Interface mutations in a nanobody designed against a DUF982 protein

A lone tryptophan marks the site considered here, where helices meet loops on a DUF982 domain-containing protein from Alphaproteobacteria. The binder is a 126-residue nanobody. All structures and binding effects are computed rather than measured, and may be mistaken.

Target sequence: MAEHAIHPPIHLVTHPDEPIRSLEAAAKVIRRHAGELPRPQRAGLLQQLKHASTLQEAEAAGNAFRAWAEAQGLLLVPPEDGKRA

Starting nanobody: QVQLVESGGGLVQPGGSLRLSCAASGSSSSYVLMGWYRQAPGKQRELVAHILNSRIYGYADSVKGRFTISRDNAKNTVYLQMNSLKPEDTAVYYCNERQFTSPSLGRGLSLRKTSWGQGTQVTVSS

Structure prediction before any mutation:
């Protein structure tokens, strides 16, 4: 399966030091969450992330992942400076 | 100052169980990610399990179905119940706490502070 980049990277509270930069990385996050996401929504998002093959599909999958992260209260806003120590 | 005190490690035979505890003192944030990481000799530190307050948690694929993370909010203590232990689980286990600002009005959260424990050794050997 092709590895597609996520731009801009998605920052999660569960991965504060490792921004999510690819659909593969996003899929790993979904697989590791134990059960707060309704099962049909999780399965659908996983399939979208795993089967994106065009640039348009990859952008849509990344946007779906970002929306999911925001809905779960996982979305991390980097410091306003944009600098990391 | 947040201090993390780990306990519960030790030597156990394959198939055995251990329960790790991590008590956090001095924490004042209402939005807190706590979790367990482990580092085996010659390997990078890896996430094992984490819990965000009491709602959201995740597990490494290698431990799903065998390990359970839980949290006692009144004691500000997180637990890792480890069942069906395998030699591959041998590692130093570290407790971690990350404090965030509370969510507001559709904005994401900001990281305020990260704290690590000293680690507790878990050895699974026949």
């Amino acid at each position: 399966m092709a590895e597609h980049a996520i731009h801009p990277p998605i920052h999660l509270v569960t991965h504060p030091d490792e921004p999510i930069r690819s659909l593969e990385a996003a899929a790993k996050v979904i697989r590791r969450h134990a059960g707060e996401l309704p099962r049909p929504q999780r399965a659908g998002l996983l399939q979208q992330l795993k089967h994106a093959s065009t640039l348009q599909e990859a952008e849509a999958a990344g946007n779906a992942f970002r929306a999911w992260a925001e809905a779960q209260g996982l979305l991390l806003v980097p410091p306003e400076d944009g600098k990391r120590a | 100052q947040v201090q993390l005190v780990e306990s519960g490690g030790g030597l156990v035979q394959p198939g055995g169980s251990l329960r790790l505890s991590c008590a956090a003192s001095g924490s004042s944030s209402s939005y807190v990610l706590m979790g367990w990481y482990r580092q085996a000799p010659g390997k990078q530190r890896e996430l094992v399990a984490h819990i965000l307050n009491s709602r959201i948690y995740g597990y490494a694929d290698s431990v799903k179905g065998r390990f359970t993370i839980s949290r006692d909010n009144a004691k500000n203590t997180v637990y890792l119940q480890m069942n069906s232990l395998k030699p591959e689980d041998t590692a130093v286990y570290y407790c971690n706490e990350r404090q965030f600002t509370s969510p507001s009005l559709g904005r994401g959260l900001s990281l305020r502070k990260t704290s690590w424990g000293q680690g507790t050794q878990v050895t699974v050997s026949s």

Numbering is sequential along each chain and follows no antibody scheme. Mutations are always in the binder. The starting nanobody, which has no reliably modelled position on the target, is the current lead until a design improves on it.

Design 1 combines Y31I in CDR1 with F100S, G108K and L111Y in CDR3. Computed against the current lead, it is negative for binding. Two aromatic rings are removed and another is added elsewhere, but neither binder is placed firmly enough for contacts to explain the result.

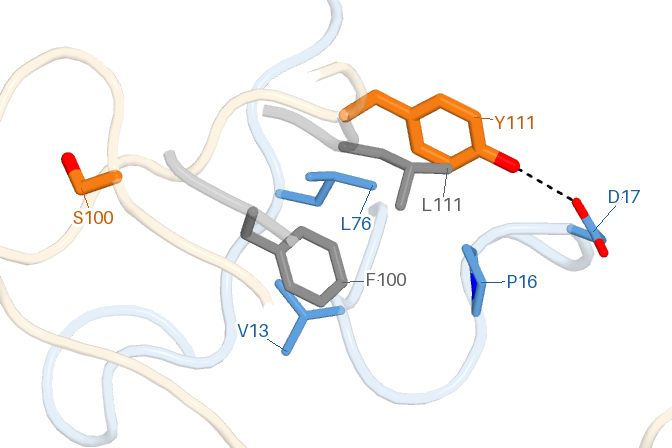
L111Y and F100S near target V13, P16, D17 and L76, with old side chains gray, new ones orange and target residues blue. In every panel, a dashed line is a polar contact in that particular model; the discussion ignores those that don't recur across predictions.

Design 2, bearing Y57E in CDR2 and R98P in CDR3, is predicted to stick to the target less well than the current lead. The binder becomes more negative and gains a backbone constraint, but its placement remains uncertain and the cause unknown. The starting sequence stays.

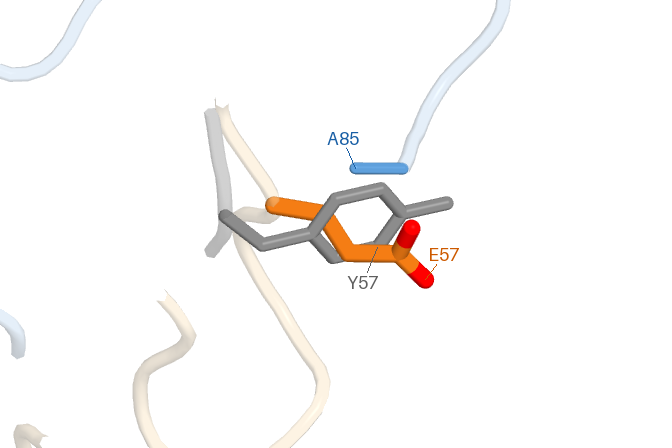
Y57E near target A85, with the old binder laid onto the new pose.

Design 3 introduces I56F in CDR2 with L109Y and L111Y in CDR3, which together strengthen the predicted interaction. A defined complex emerges. Binder F56 lies against target H33, W68, Q72 and L74, a partly aromatic, partly aliphatic patch suited to a phenyl ring. Binder Y109 contacts target V13 and G73 and forms backbone-to-backbone hydrogen bonds with target L75 and V77, while binder Y111 meets target A85. Backbone pairing does not itself require tyrosine, and no mutation can be credited alone. All three are carried forward.

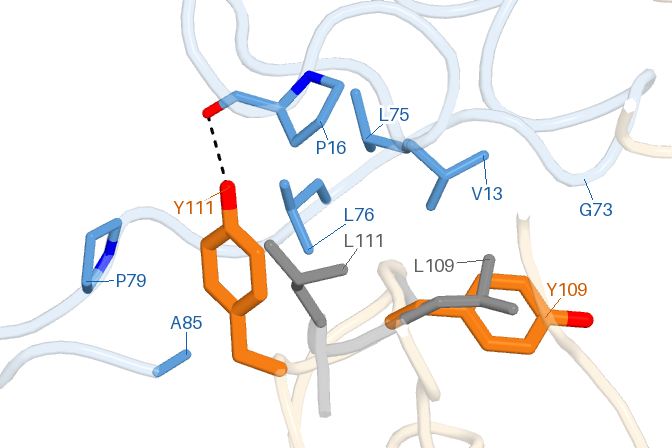
L109Y and L111Y with target V13, G73, L75, L76 and A85.

Carrying Y31R, L52P, Y57F and F100Y, the modelled complex of design 4 appears far less stable than the current lead. In the lead, binder Y31 and F100 both rest on target V13, Y31 hydrogen bonds to the target G73 backbone, and binder L52 touches target T14. Adding charge, a hydroxyl and a proline may disrupt this cluster, although the variant cannot be placed reliably.

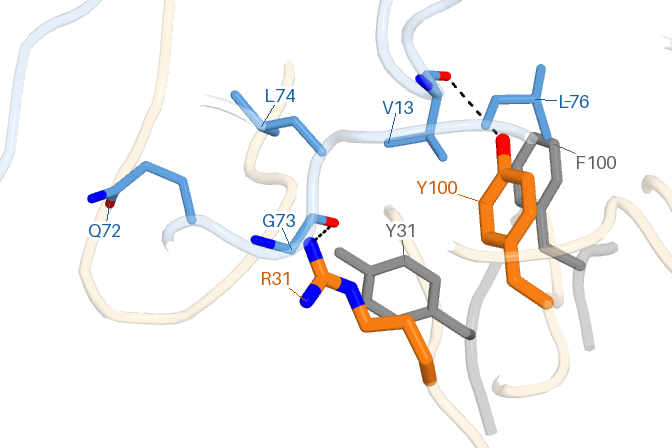
Y31R and F100Y with target V13, Q72, G73, L74 and L76.

Design 5 makes S54T, R98Y, S110R and T114D, and the computed change is positive for binding. Binder Y98 keeps the contact with target P16 and trades a salt bridge to target D17 for a hydrogen bond. Aromatic rings often pack well against proline, which may contribute. Binder R110 engages target V77, which serine only grazed, and binder L33 gains target T14. Binder T54 and D114 make no lasting contact. All four mutations enter the current lead.

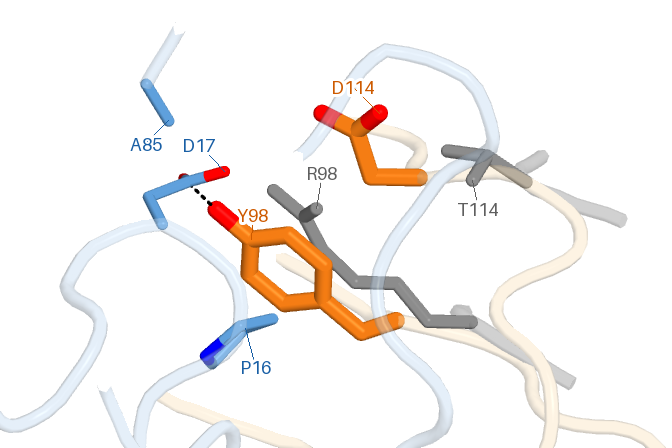
R98Y and T114D with target P16, D17 and A85.

Design 6, bearing Y31V and F100M, is expected to hold the target far less well than the current lead. Valine loses both the packing against target V13 and the hydrogen bond to target G73, while methionine keeps target V13 but loses L76. The original rings probably offer reach and shape that these replacements lack.

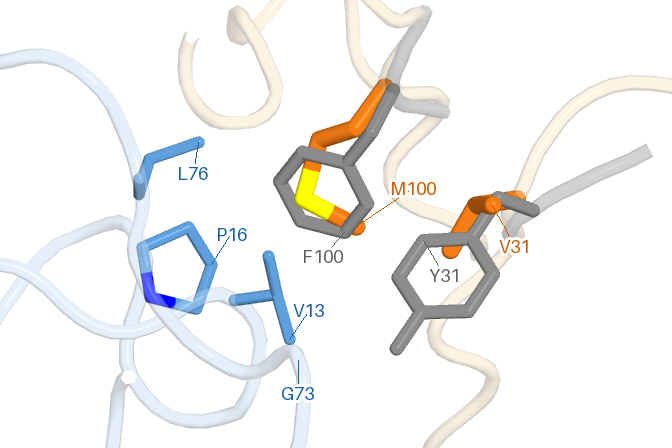
F100M and Y31V with target V13, P16, G73 and L76.

In design 7, Y57T, Y98R and F100Y weaken the predicted interaction. The restored arginine sits near the like charge of target R84, whereas tyrosine engaged target P16 and D17. Binder Y100 still covers target V13 and L76, but binder position 57 loses target A34, binder L33 loses target T14 and P16, and binder F56 leaves target W68. These scattered losses suggest a shifted interface, and the current lead stands.

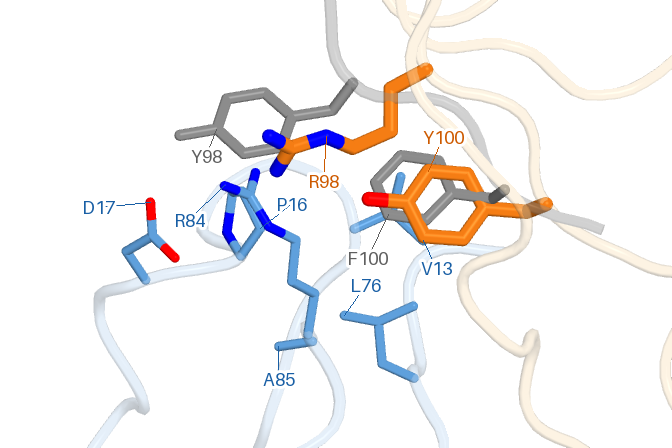
F100Y and Y98R with target V13, P16, D17, L76 and R84.

With Y31S, R107E and G108L, the computed complex of design 8 looks much less stable than the current lead and has no dependable geometry. Binder R107 forms a salt bridge with target E70 in the lead, so glutamate may be repelled. Serine is also probably too short to reproduce the contacts of binder Y31 with target V13 and G73.

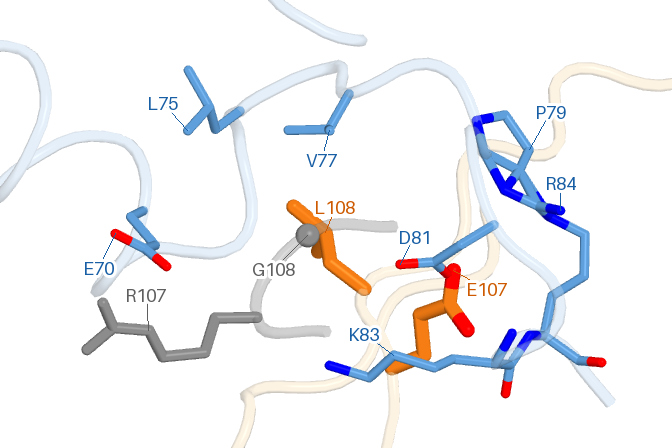
G108L and R107E with target E70, L75, V77 and P79.

Design 9 pairs L52F with F100V and is computed to be negative for binding. Both positions retain target V13, but binder F52 loses target T14 and binder V100 loses target L76. Binder Y31 also releases target V13 and G73, and binder Y98 loses its bond to target D17. New hydrogen bonds from binder Y37 and N96 to target R84 apparently do not compensate, and the pair is dropped.

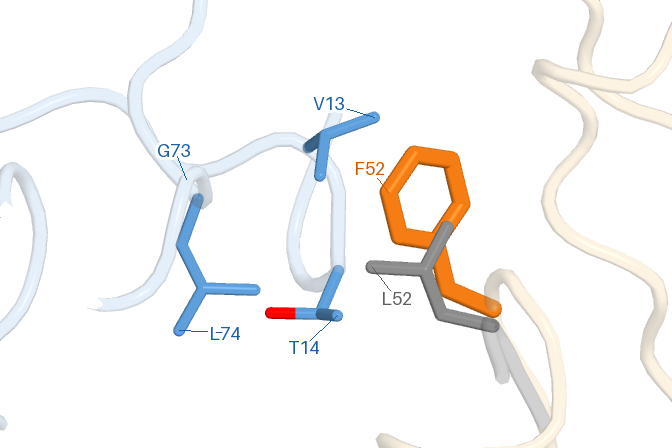
L52F with target V13, T14, G73 and L74.

The binder bearing F56L and F100T, design 10, is predicted to stick far worse than the current lead. Smaller side chains replace the rings that cover the target W68 patch and target V13 and L76. Lost nonpolar packing is a plausible cause, though there is no trustworthy structure in which to check it.

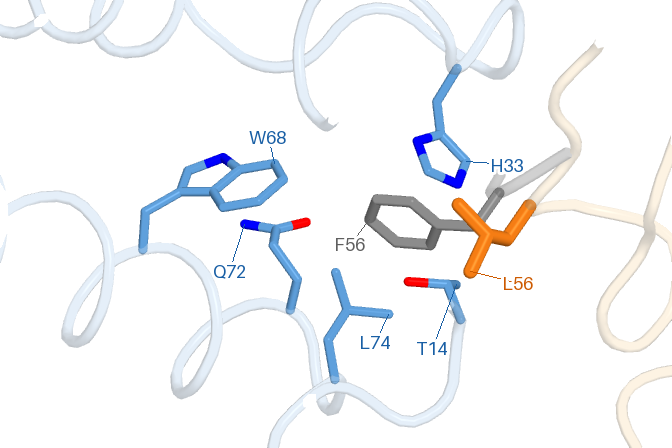
F56L laid onto the earlier pose, with target H33, W68, Q72 and L74.

Design 11 brings Y57D and Y111H, whose joint effect is to weaken the modelled interaction. Binder Y57 rests against target A34 in the lead, whereas aspartate lies near target E36, where repulsion is likely. Binder position 111 only brushes the target with either residue. Neither mutation is kept.

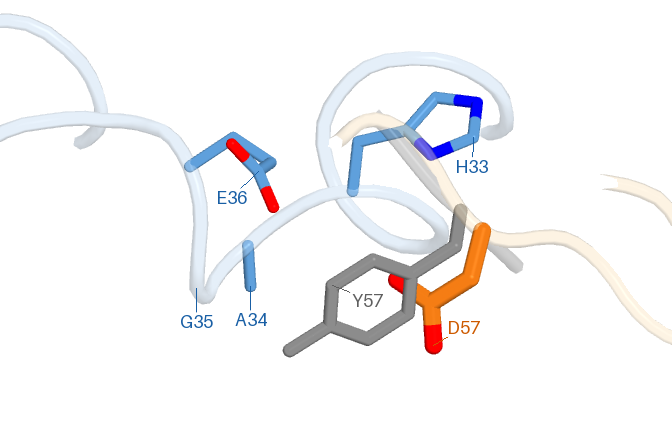
Y57D with target H33, A34, G35 and E36.

Carrying P103A and G108T, the predicted complex of design 12 appears more stable than the current lead. Threonine packs against target L75, which glycine scarcely reached, and may add useful surface beside the backbone pairing of binder Y109. Binder A103 gains only a glancing contact with target V77, and binder R55 stops packing against target E36. Both mutations are retained.

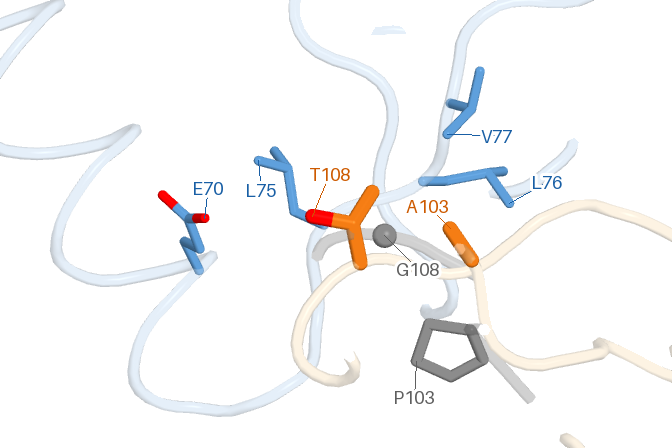
G108T and P103A with target E70, L75, L76 and V77.

Design 13 contains L52W, F56W and F100S, and the computed result is strongly negative for binding. No clear binding mode survives. The tryptophans may be too bulky where binder L52 meets target V13 and binder F56 meets the target W68 patch, while serine offers little to target V13 and L76.

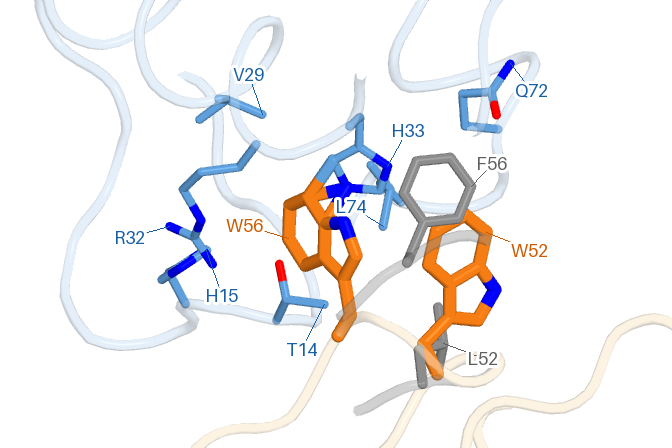
F56W and L52W with target T14, R32, H33, Q72 and L74.

Design 14, bearing Y31F, L33A and R110E, is expected to bind far more weakly than the current lead. Phenylalanine lacks the hydroxyl that can bond to target G73, alanine shortens a side chain lying on target T14 and P16, and glutamate reverses the charge beside target V77. Any of these could matter, as the variant's placement is unresolved.

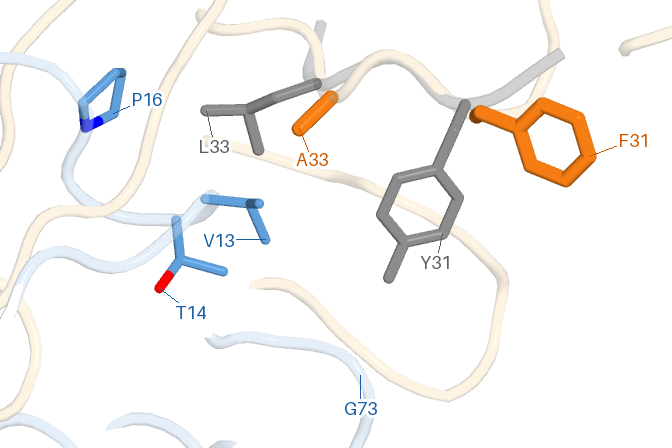
Y31F and L33A laid onto the earlier pose, with target V13, T14, P16 and G73.

In design 15, L33F, F56Y and F100Y greatly weaken the predicted interaction. The mutations look conservative, yet the binder no longer settles into a defined position. Hydroxyls may be costly to bury near target W68 or L76, and a ring may alter the fit on target T14 and P16. F100Y preserves its contacts in design 7, so it need not be the main cause.

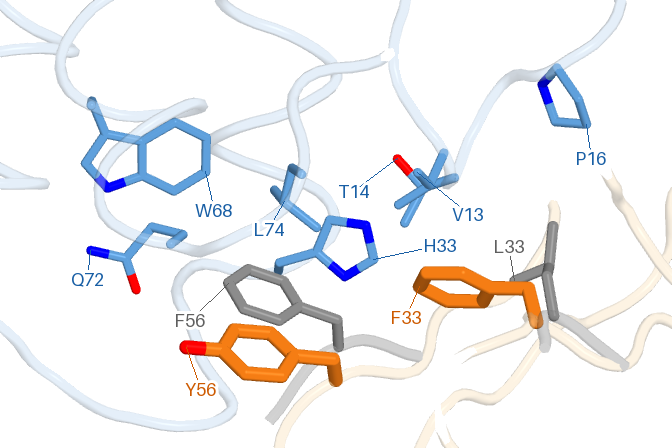
F56Y and L33F laid onto the earlier pose, with target T14, P16, H33, W68 and L74.

With L33W, F56D and Y59D, the modelled complex of design 16 appears less stable than the current lead. Binder W33 keeps target T14 and P16 and adds a hydrogen bond to the T14 backbone, so a large ring can fit there. Binder D56 abandons the target W68 patch for a salt bridge with target R32, which binder D59 only skims. The new polar contacts seem not to repay the lost packing, and the design is set aside.

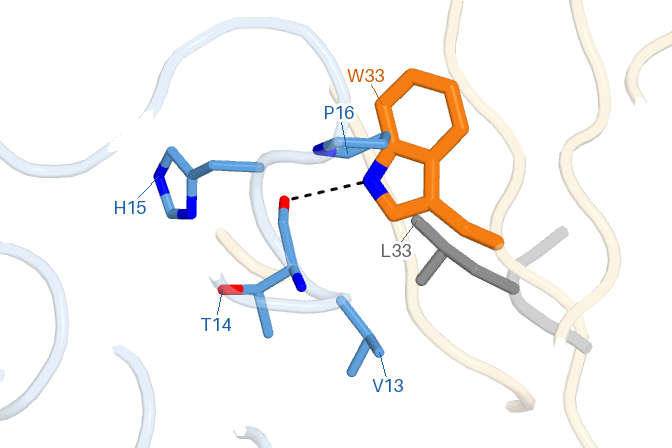
L33W with target V13, T14, H15 and P16.

Design 17 combines R55G, Y57P and T101E, and against the current lead it is computed to be positive for binding. Glycine gives up a hydrogen bond to target Q72 but removes a positive charge near target R39. Binder P57 packs against target E36 and bonds through its backbone to target H33, which tyrosine hardly touched. Binder H50 also gains a bond to target H33, and binder L47 reaches target R32, while binder E101 has no steady partner. Reduced repulsion and a reshaped CDR2 may explain the gain. All three mutations are adopted.

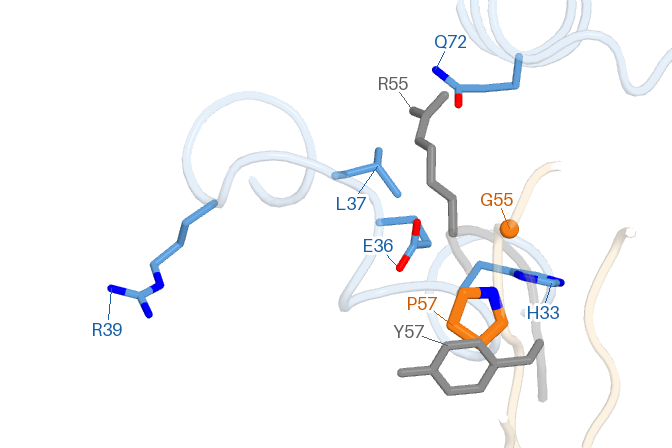
Y57P and R55G with target H33, E36, R39 and Q72.

Design 18, bearing F100L and R107K, is predicted to stick much less well than the current lead. Leucine keeps target V13 but loses L76. Lysine touches target E70 without the hydrogen bonds that arginine makes to the target E70 and A71 backbone, suggesting that charge alone cannot replace a guanidinium group. Binder Y111 gains target V13 and P16, but binder Y31, L47 and H50 each lose contacts.

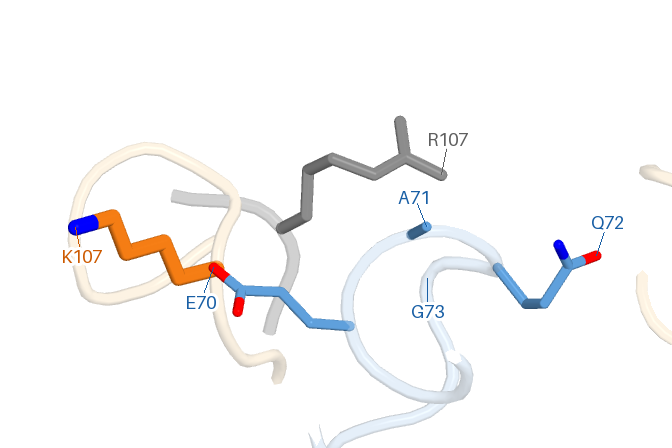
R107K with target E70, A71, Q72 and G73.

Design 19 introduces Y31P, F100L, T108N and Y109F, which sharply weaken the computed interaction. In the current lead, binder Y31, F100 and Y109 all surround target V13, and binder T108 lies on target L75. Changing them together probably disturbs this arrangement, but the variant's geometry is too uncertain to tell.

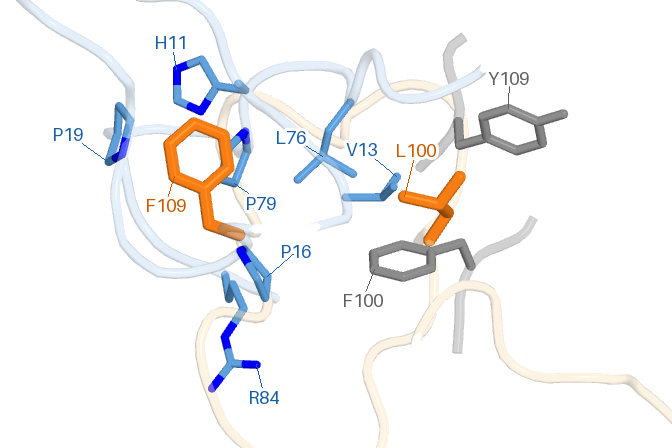
Y109F and F100L laid onto the earlier pose, with target V13, P16 and L76.

Design 17 is the best overall, with predicted binding far better than the start and an interface modelled with moderate confidence. It carries S54T, R55G, I56F, Y57P, R98Y, T101E, P103A, G108T, L109Y, S110R, L111Y and T114D.

Final sequence: QVQLVESGGGLVQPGGSLRLSCAASGSSSSYVLMGWYRQAPGKQRELVAHILNTGFPGYADSVKGRFTISRDNAKNTVYLQMNSLKPEDTAVYYCNEYQFESASLGRTYRYRKDSWGQGTQVTVSS

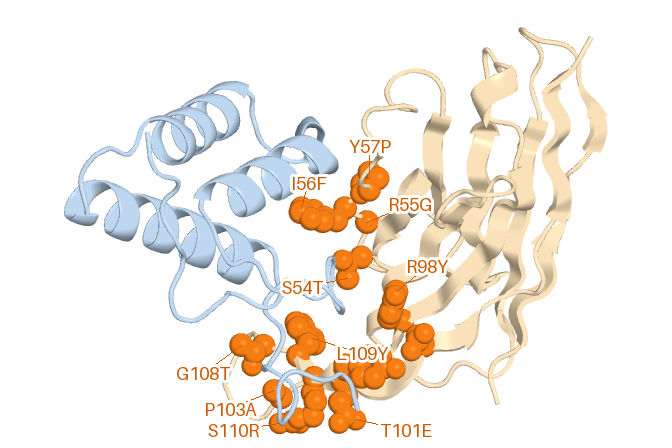
The whole final complex, with the target pale blue, the binder pale orange and side chains that differ from the start as orange spheres.

The predictions favor aromatic packing on two target patches. One takes phenylalanine at binder position 56, against target H33, W68, Q72 and L74. The other centers on target V13 and takes binder Y31, F100 and Y109, supported by leucines at 33 and 52. Nearby, binder Y98 suits target P16 and D17, and binder T108 suits target L75. The favored hydrogen bonds largely address the target backbone, linking binder Y31 to target G73, binder Y59 to target R32, binder R107 to target E70 and A71, and binder Y109 to target L75 and V77. In CDR2, glycine at 55 and proline at 57 are favored together.

Because mutations always come in groups, preferences at single positions remain inferences. With that limit, the predictions favor keeping binder Y31, F56, F100 and R107, even over close chemical relatives, and avoiding like charges near target E36, R39, E70 and R84.